# Designing a nanobody against a Bradyrhizobium DUF6894 protein

A surface that mixes charged and hydrophobic side chains poses a chemical problem: a binder must shield the nonpolar groups from water without stranding the polar ones. The site on this target, a DUF6894 domain-containing protein from Bradyrhizobium, presents such a mixture across helix, strand and loop. Every structure and binding outcome here comes from computation, not measurement.

Target sequence, possibly one domain of the protein: MPRYYFDTSDNEKFVPDDVGVEIASFEDVKREASRAMADFAKDVLPGSVVRTLAIVVRDGGGPVLRVGLRFEIEHAAVR

Starting nanobody (VHH): QVQLQESGGGLVQAGGSLRLSCAASGSSFIIFYMGWYRQAPGKLRELVAAIFIAGSIRYADSVKGRFTISRDNAKNTVYLQMNSLKAEDTAVYYCNAQVFRGLPLSQYWGQGTQVTVSS

Modelled complex:
Amino acid sequence: MPRYYFDTSDNEKFVPDDVGVEIASFEDVKREASRAMADFAKDVLPGSVVRTLAIVVRDGGGPVLRVGLRFEIEHAAVR
Amino acid sequence: QVQLQESGGGLVQAGGSLRLSCAASGSSFIIFYMGWYRQAPGKLRELVAAIFIAGSIRYADSVKGRFTISRDNAKNTVYLQMNSLKAEDTAVYYCNAQVFRGLPLSQYWGQGTQVTVSS
């Protein structure tokens, strides 16, 4: 069963996954990573002005998926 | 921090059943996966079963068809139903979770619960 590693980044901070987990299919990898990004964004984005989040999934051959999120708040002109 | 509390271990005859529980508690965390590892004396710790945040499940080949992992998200709790137990299932069973607490994906372990299967 393939082993996947879920590296994370939050702006400049990058944390590699050195443990990894075995997941049966790449479709499952996409679903699990997407749900993790959604929940992580919900937890960390309130209070942010500009934020870039990513989960980069690697296998034995290197990166195979990137789930990214760019968040920004832009003000409107003051009247 | 996250704390993991196991329960449900004990002594059982071969062919019997046990149900393990593990509850996660703490502040402000998102569980990427929870599951069970086991370690018999003189052996390496091995994966038994895990369930991921979106519901994917992983079993070790040696337990497929006999063990079932399930989850109650409202309680941050996973269960391991162990049926058709064999002597070789005797081990300390450890709850394991990988969680997000802010940026880092961090790993936590329970203190372990003994499962003993007599022949």
């Amino acid at each position: 069963m393939p082993r996947y590693y879920f590296d994370t980044s939050d702006n400049e901070k990058f944390v590699p996954d050195d443990v990894g987990v075995e997941i049966a299919s790449f479709e499952d990898v996409k679903r699990e990573a997407s749900r993790a990004m959604a929940d992580f964004a919900k937890d960390v984005l309130p209070g942010s002005v500009v934020r870039t989040l990513a989960i980069v999934v690697r296998d034995g051959g290197g990166p195979v998926l990137r789930v990214g999120l760019r968040f920004e708040i832009e003000h409107a002109a003051v009247r | 921090q996250v704390q993991l509390q196991e329960s449900g271990g004990g002594l059982v005859q071969a062919g019997g059943s046990l149900r393990l529980s593990c509850a996660a508690s703490g502040s402000s965390f998102i569980i990427f996966y929870m599951g069970w590892y086991r370690q018999a004396p003189g052996k390496l710790r091995e994966l038994v079963a895990a369930i991921f945040i979106a519901g994917s499940i992983r079993y070790a080949d040696s337990v497929k068809g006999r063990f079932t992992i399930s989850r109650d998200n409202a309680k941050n709790t996973v269960y391991l139903q162990m049926n058709s137990l064999k002597a070789e299932d005797t081990a300390v069973y450890y709850c394991n979770a990988q969680v997000f607490r802010g940026l880092p994906l961090s790993q936590y372990w329970g203190q372990g619960t003994q499962v003993t299967v007599s022949s």

Residues are numbered sequentially along each chain, not by an antibody scheme, and all substitutions are in the binder. The starting design, which has no reliably modelled binding position, is the initial running best.

## 1. Position 52 in CDR2

Changing phenylalanine 52 to leucine gives weaker computed binding. The substitution trades an aromatic ring for a smaller branched side chain, but neither design docks convincingly, so contacts cannot explain the loss. Phe52 stays.

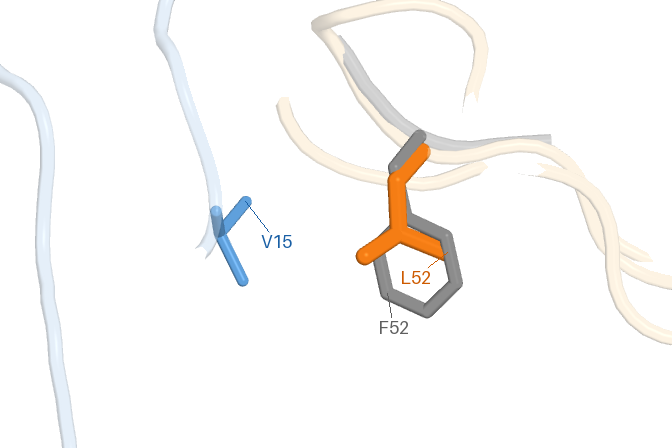
Phenylalanine 52 to leucine near target Val15, with the old binder laid onto the new pose, the old side chain gray, the new one orange and target residues blue. These views use one predicted model apiece and draw its polar contacts as dashes; the text counts only contacts that most of the models share.

## 2. Position 56 in CDR2

Bearing the serine 56 to aspartate substitution, the binder is predicted to bind less strongly. Added negative charge may be unwelcome on an acid-rich target, though no dependable pose supports that inference. Ser56 stays.

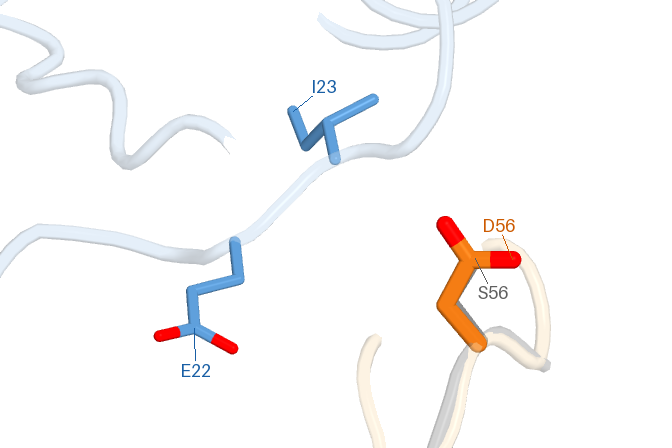
Serine 56 to aspartate near target Glu22 and Ile23, with the old binder laid onto the new pose.

## 3. Position 56 in CDR2

The predicted outcome of serine 56 to asparagine is a loss of binding. Asparagine is about the size of aspartate but neutral, so charge alone cannot account for both results. The pose remains uncertain, and serine is kept.

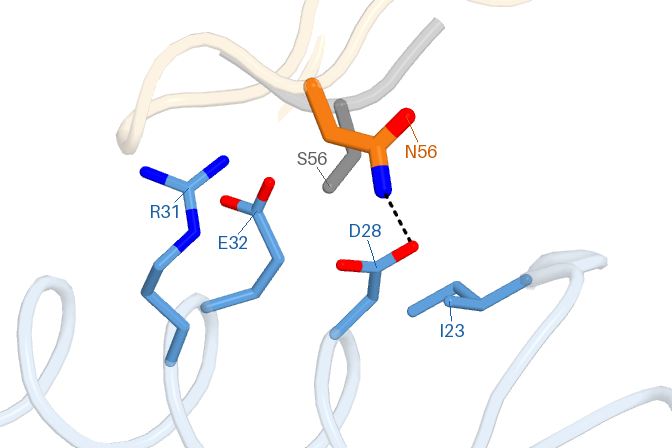
Serine 56 to asparagine, with target Ile23, Asp28, Arg31 and Glu32.

## 4. Position 53 in CDR2

The isoleucine 53 to valine variant is expected to bind less tightly than the running best. Valine keeps the branching and has one carbon fewer. With neither design placed reliably, the loss cannot be traced to a contact, and Ile53 stays.

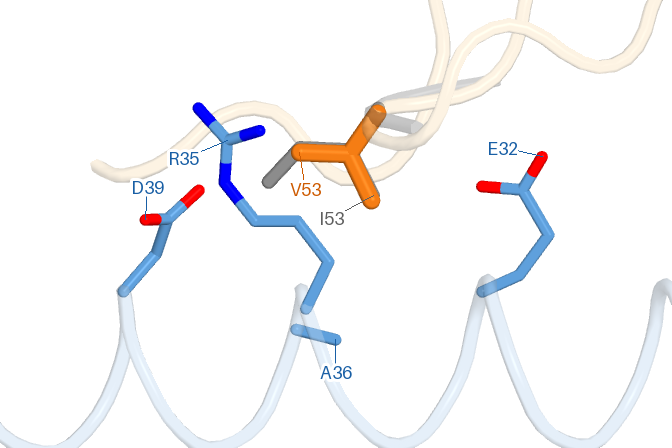
Isoleucine 53 to valine, with target Glu32, Arg35, Ala36 and Asp39.

## 5. Position 58 in CDR2

With arginine 58 changed to glutamine, the binder is predicted to be tighter than the running best. A credible pose now emerges, in which Gln58 lies against target Met1, Ile23 and Ala24 and hydrogen-bonds to the Ala24 backbone.

A shorter, neutral amide plausibly suits this loop, where it can satisfy exposed backbone without pressing a charge against nonpolar side chains. This variant becomes the running best.

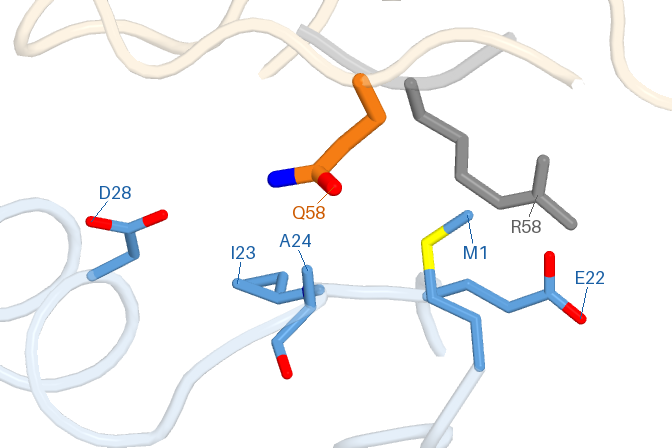
Arginine 58 to glutamine, with target Met1, Glu22, Ile23, Ala24 and Asp28.

## 6. Position 106 in CDR3

The prediction for serine 106 to arginine places it about level with the running best. Neither side chain makes lasting contact with the target, so the added charge apparently finds no partner. Ser106 is retained.

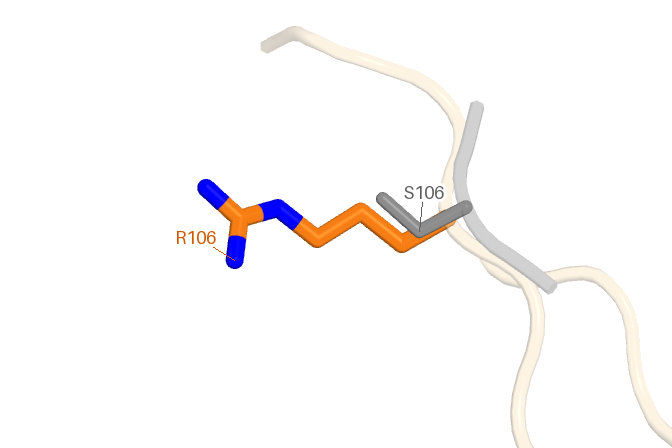
Serine 106 to arginine, with no target residue close enough to be drawn.

## 7. Position 32 in CDR1

Changing phenylalanine 32 to glycine gives much weaker computed binding. The binder's ring had rested on Phe6 in a target strand and on Glu32 and Ala36 in a target helix. With glycine, the model no longer settles on a pose.

The ring probably anchors the binder across these two elements, although glycine may also loosen CDR1. Phe32 stays.

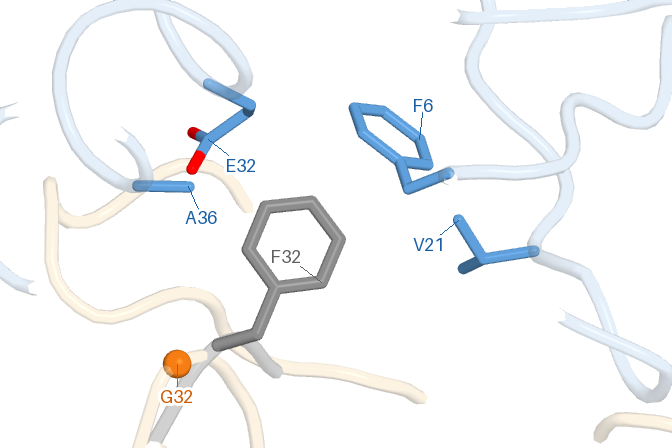
Phenylalanine 32 to glycine, with target Phe6, Val21, Glu32 and Ala36.

## 8. Position 104 in CDR3

Bearing the proline 104 to arginine substitution, the binder is predicted to bind far more strongly. Proline only grazes target Val15, whereas arginine packs against it. Elsewhere, binder Ile30 shifts from target Asp43 to Phe40, and binder Gln58 gives up packing on target Ile23 while gaining a hydrogen bond to the Glu22 backbone. Binder Phe100 loses contact with target Ala36.

Removing proline may let the loop settle, and positive charge may suit the acidic surroundings, though no salt bridge is modelled. Arg104 is carried forward.

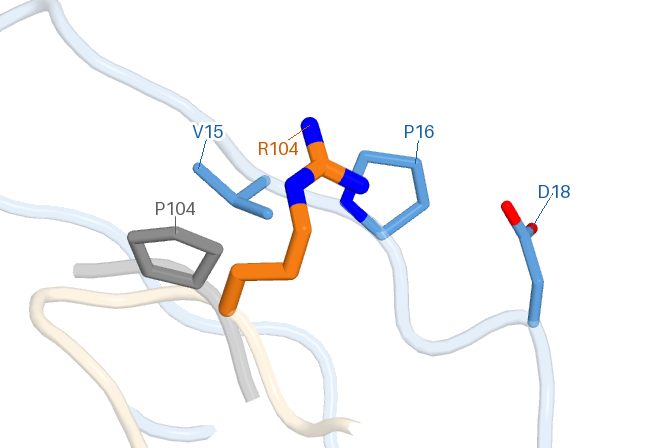
Proline 104 to arginine, with target Val15, Pro16 and Asp18.

## 9. Position 52 in CDR2

The predicted outcome of phenylalanine 52 to serine is a large loss of binding. In the running best, the ring covers target Val21, Ile23 and Glu32, and with serine no trustworthy pose remains.

A small hydroxyl side chain cannot cover that largely nonpolar patch. Since leucine also fared worse in the starting design, the position seems to need aromatic bulk beyond simple hydrophobicity. Phe52 stays.

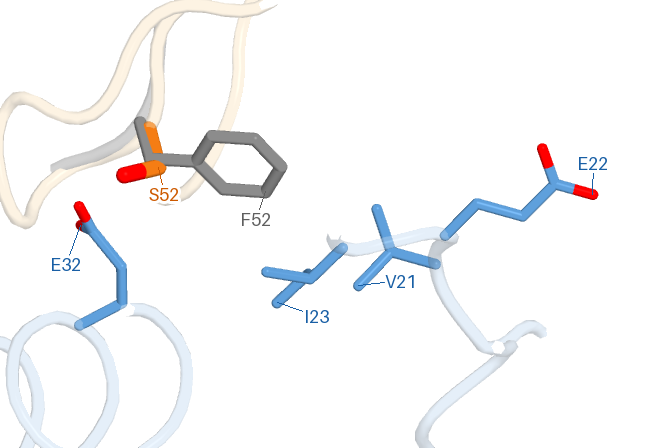
Phenylalanine 52 to serine, laid onto the earlier design's pose, with target Val21, Glu22, Ile23 and Glu32.

## 10. Position 103 in CDR3

The leucine 103 to lysine variant is expected to bind far less tightly than the running best. Leucine nestles among target Thr8, Ser9, Asp10, Lys13 and Val15, and its backbone hydrogen-bonds to Thr8. Lysine keeps that bond and the Asp10 contact but otherwise moves to target Phe40 and Val44. Binder Gln58 also loses its bond to the target's Glu22 backbone.

Placing a charge among nonpolar groups is probably costly, and Asp10 offers no modelled salt bridge in return. Leu103 stays.

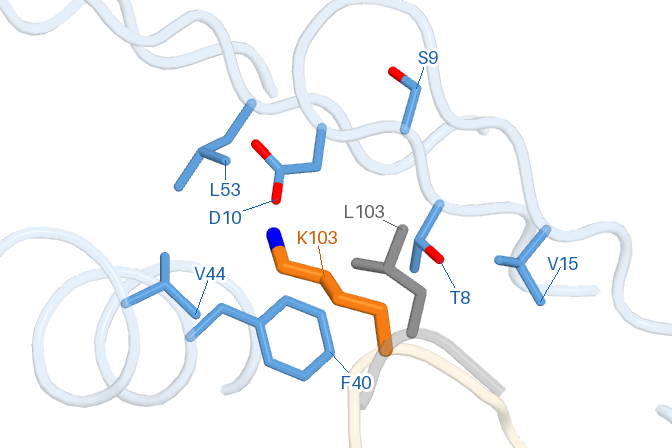
Leucine 103 to lysine, with target Thr8, Ser9, Asp10, Val15, Phe40 and Val44.

## 11. Position 103 in CDR3

With leucine 103 changed to phenylalanine, the binder is predicted to be looser than the running best. The backbone bond to target Thr8 survives, as does packing on Thr8 and Ser9. The ring, however, leaves target Asp10, Lys13 and Val15 for target Phe40, Leu53, Ala54 and Ile55, while binder Gln58 picks up contact with target Met1.

The loss is smaller than with lysine, suggesting that nonpolar character helps but leucine's shape matters too. Leucine is kept.

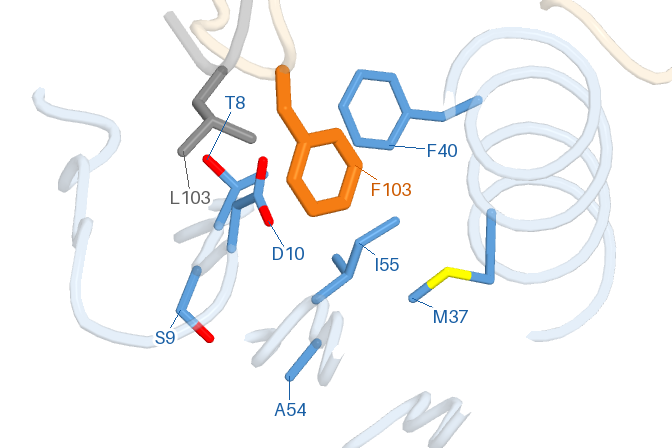
Leucine 103 to phenylalanine, with target Thr8, Ser9, Asp10, Phe40, Ala54 and Ile55.

## 12. Position 33 in CDR1 and position 56 in CDR2

The prediction for tyrosine 33 to alanine together with serine 56 to threonine places the variant above the running best. Alanine gives up the tyrosine's contact with target Val21, which binder Phe32 now reaches, and binder Leu105 gains contact with target Phe6.

Thr56 reproduces the serine's interactions, packing on target Asp28 and Glu32 and hydrogen-bonding to Arg31 and Glu32, the latter also through its own backbone. Removing the tyrosine may make room, or threonine's methyl may steady CDR2, but neither substitution can be credited alone. Both are carried forward.

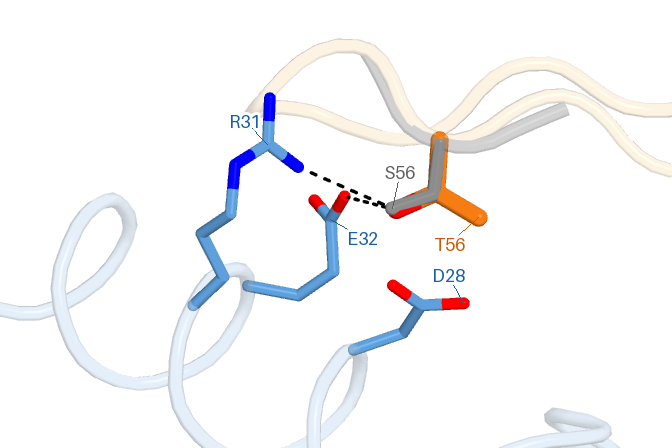
Serine 56 to threonine, with target Asp28, Arg31 and Glu32.

## 13. Position 104 in CDR3

Changing arginine 104 to tyrosine gives weaker computed binding. Tyrosine keeps the contact with target Val15 and adds target Lys13, while binder Leu105 loses target Phe6.

Covering Val15 therefore seems insufficient. Arginine's advantage over both proline and tyrosine may lie in its flexibility or in its charge near target Asp18. Arg104 stays.

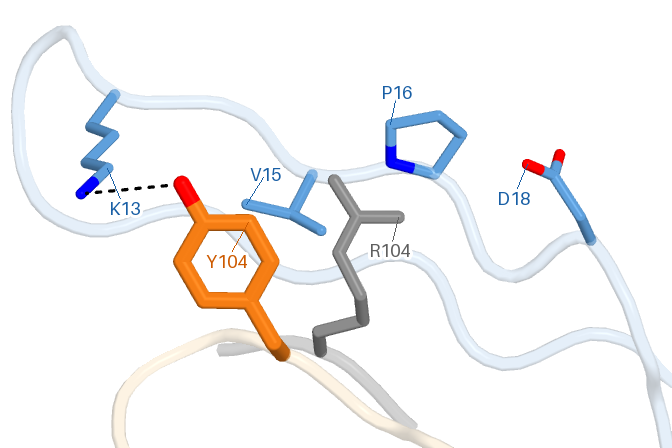
Arginine 104 to tyrosine, with target Lys13, Val15, Pro16 and Asp18.

## 14. Position 101 in CDR3

Bearing the arginine 101 to lysine substitution, the binder is predicted to bind with essentially unchanged strength. Neither residue engages the target persistently, and the positive charge is preserved, so this variant does not test whether that charge matters. Arg101 is retained.

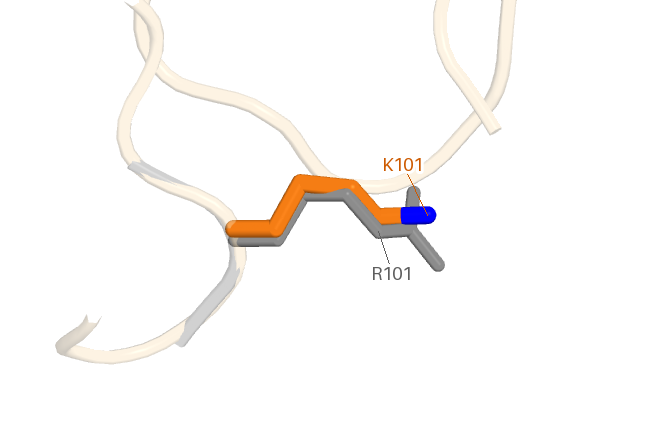
Arginine 101 to lysine, with no target residue within drawing range.

## 15. Position 98 in CDR3

The predicted outcome of glutamine 98 to leucine is an improvement in binding. Both side chains sit against target Val21, but leucine offers it a hydrocarbon surface in place of a polar amide, probably a better match.

The backbone of binder Gly55 also gains a hydrogen bond to target Glu32. Binder Phe32 releases target Val21 and binder Leu105 releases target Phe6, so those contacts appear dispensable. Leu98 joins the running best.

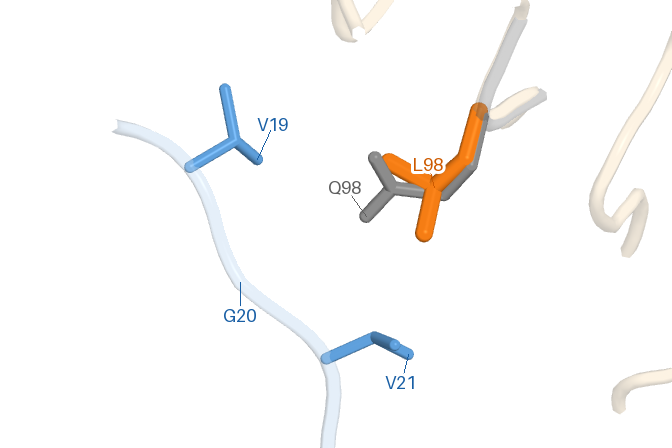
Glutamine 98 to leucine, with target Val19, Gly20 and Val21.

## 16. Position 105 in CDR3

The leucine 105 to tyrosine variant is expected to bind less tightly than the running best. Leucine rests on target Asp17, while tyrosine reaches target Phe6, Val19 and Gly20 as well.

The broader contact does not explain the loss, though the larger ring may crowd this target loop. Leu105 stays.

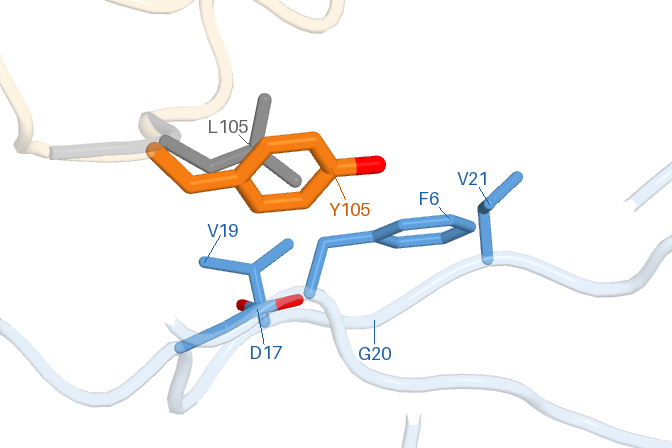
Leucine 105 to tyrosine, with target Phe6, Asp17, Val19, Gly20 and Val21.

## 17. Position 53 in CDR2

With isoleucine 53 changed to tyrosine, the binder is predicted to be looser than the running best. Isoleucine lies along the target helix against Glu32, Arg35 and Asp39. Tyrosine keeps the backbone hydrogen bond to Glu32 but loses all of this packing.

Together with the earlier valine result, this suggests that a mid-sized aliphatic group best fits the carbon stems of these charged residues. Ile53 stays.

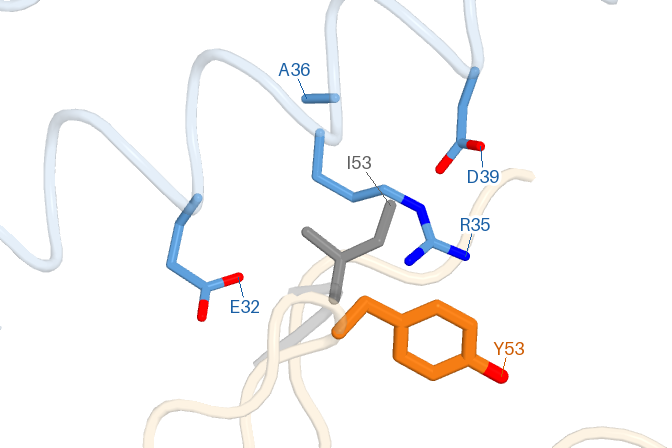
Isoleucine 53 to tyrosine, with target Glu32, Arg35, Ala36 and Asp39.

## 18. Position 100 in CDR3

The prediction for phenylalanine 100 to leucine places it below the running best. The ring spans target Thr8 and Phe40, whereas leucine reaches only Phe40. New contacts from binder Leu98 to target Val19 and from binder Leu103 to target Phe40 do not compensate.

The ring's breadth probably lets it bridge strand and helix. Phe100 stays.

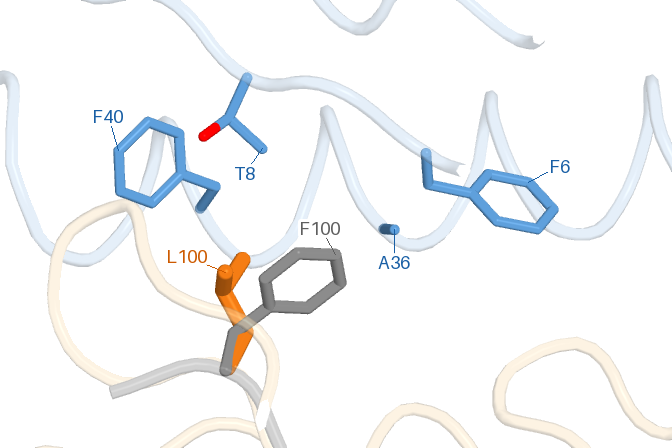
Phenylalanine 100 to leucine, with target Phe6, Thr8, Ala36 and Phe40.

## 19. Position 56 in CDR2 and position 103 in CDR3

Changing threonine 56 to serine together with leucine 103 to histidine gives much weaker computed binding. Serine preserves the threonine's contacts. Histidine keeps the backbone bond to target Thr8 and packing on Thr8 and Asp10, and adds a hydrogen bond to Asp10, but loses target Ser9, Lys13 and Val15. Binder Gly55 loses its bond to target Glu32, while binder Gln58 regains target Ile23.

Histidine is the likelier cause, given the other results at position 103, but the two substitutions are not separated. Neither is adopted.

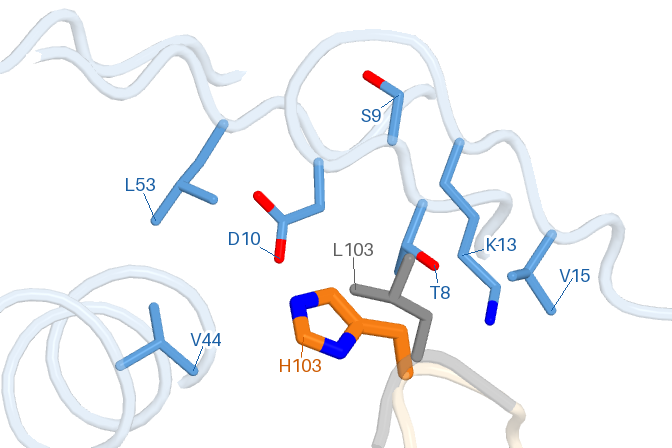
Leucine 103 to histidine, with target Thr8, Ser9, Asp10, Lys13 and Val15.

## What this target wants from a binder

The best design overall is variant 15, which combines tyrosine 33 to alanine, serine 56 to threonine, arginine 58 to glutamine, glutamine 98 to leucine and proline 104 to arginine. It is predicted to bind far more strongly than the starting design, with a confidently modelled interface.

Final sequence: QVQLQESGGGLVQAGGSLRLSCAASGSSFIIFAMGWYRQAPGKLRELVAAIFIAGTIQYADSVKGRFTISRDNAKNTVYLQMNSLKAEDTAVYYCNALVFRGLRLSQYWGQGTQVTVSS

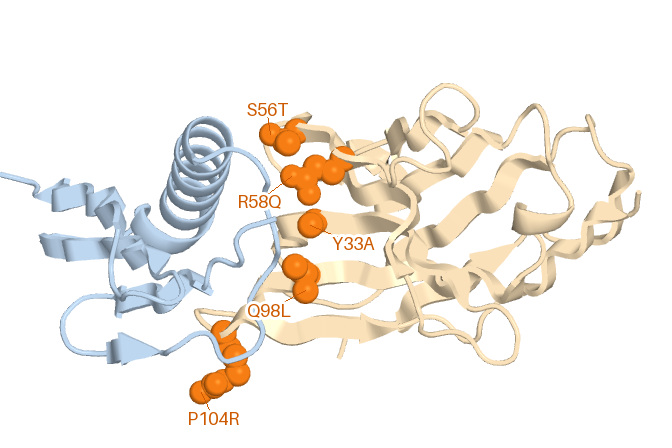
The whole final complex, with the target pale blue, the binder pale orange and side chains that differ from the start as orange spheres.

The predictions favor aromatic anchors at binder positions 32, 52 and 100. These phenylalanines cover, respectively, target Phe6 and Ala36, Val21 and Ile23, and Thr8 and Phe40. Aliphatic side chains are favored around them: binder Ile53 along the helix, Leu98 on target Val21, Leu103 between target Thr8 and Val15, and Leu105 against target Asp17.

The modelled polar recognition centers on target Glu32, which hydrogen-bonds to the binder backbone from Ile53 through Thr56. Position 56 suits a small hydroxyl side chain, with threonine favored only in combination with Ala33. The predictions also favor neutral glutamine at 58, bonding to the backbone of target Glu22 and Ala24, and arginine at 104 beside target Val15. Positions 101 and 106 offer no predicted gain from the substitutions tried.

The predictions argue against shrinking the phenylalanines, placing charged or polar side chains at 103, and introducing aromatic rings at 53, 103, 104 or 105. On this surface, they favor side chains that match the local shape and polarity over those that simply touch more of the target.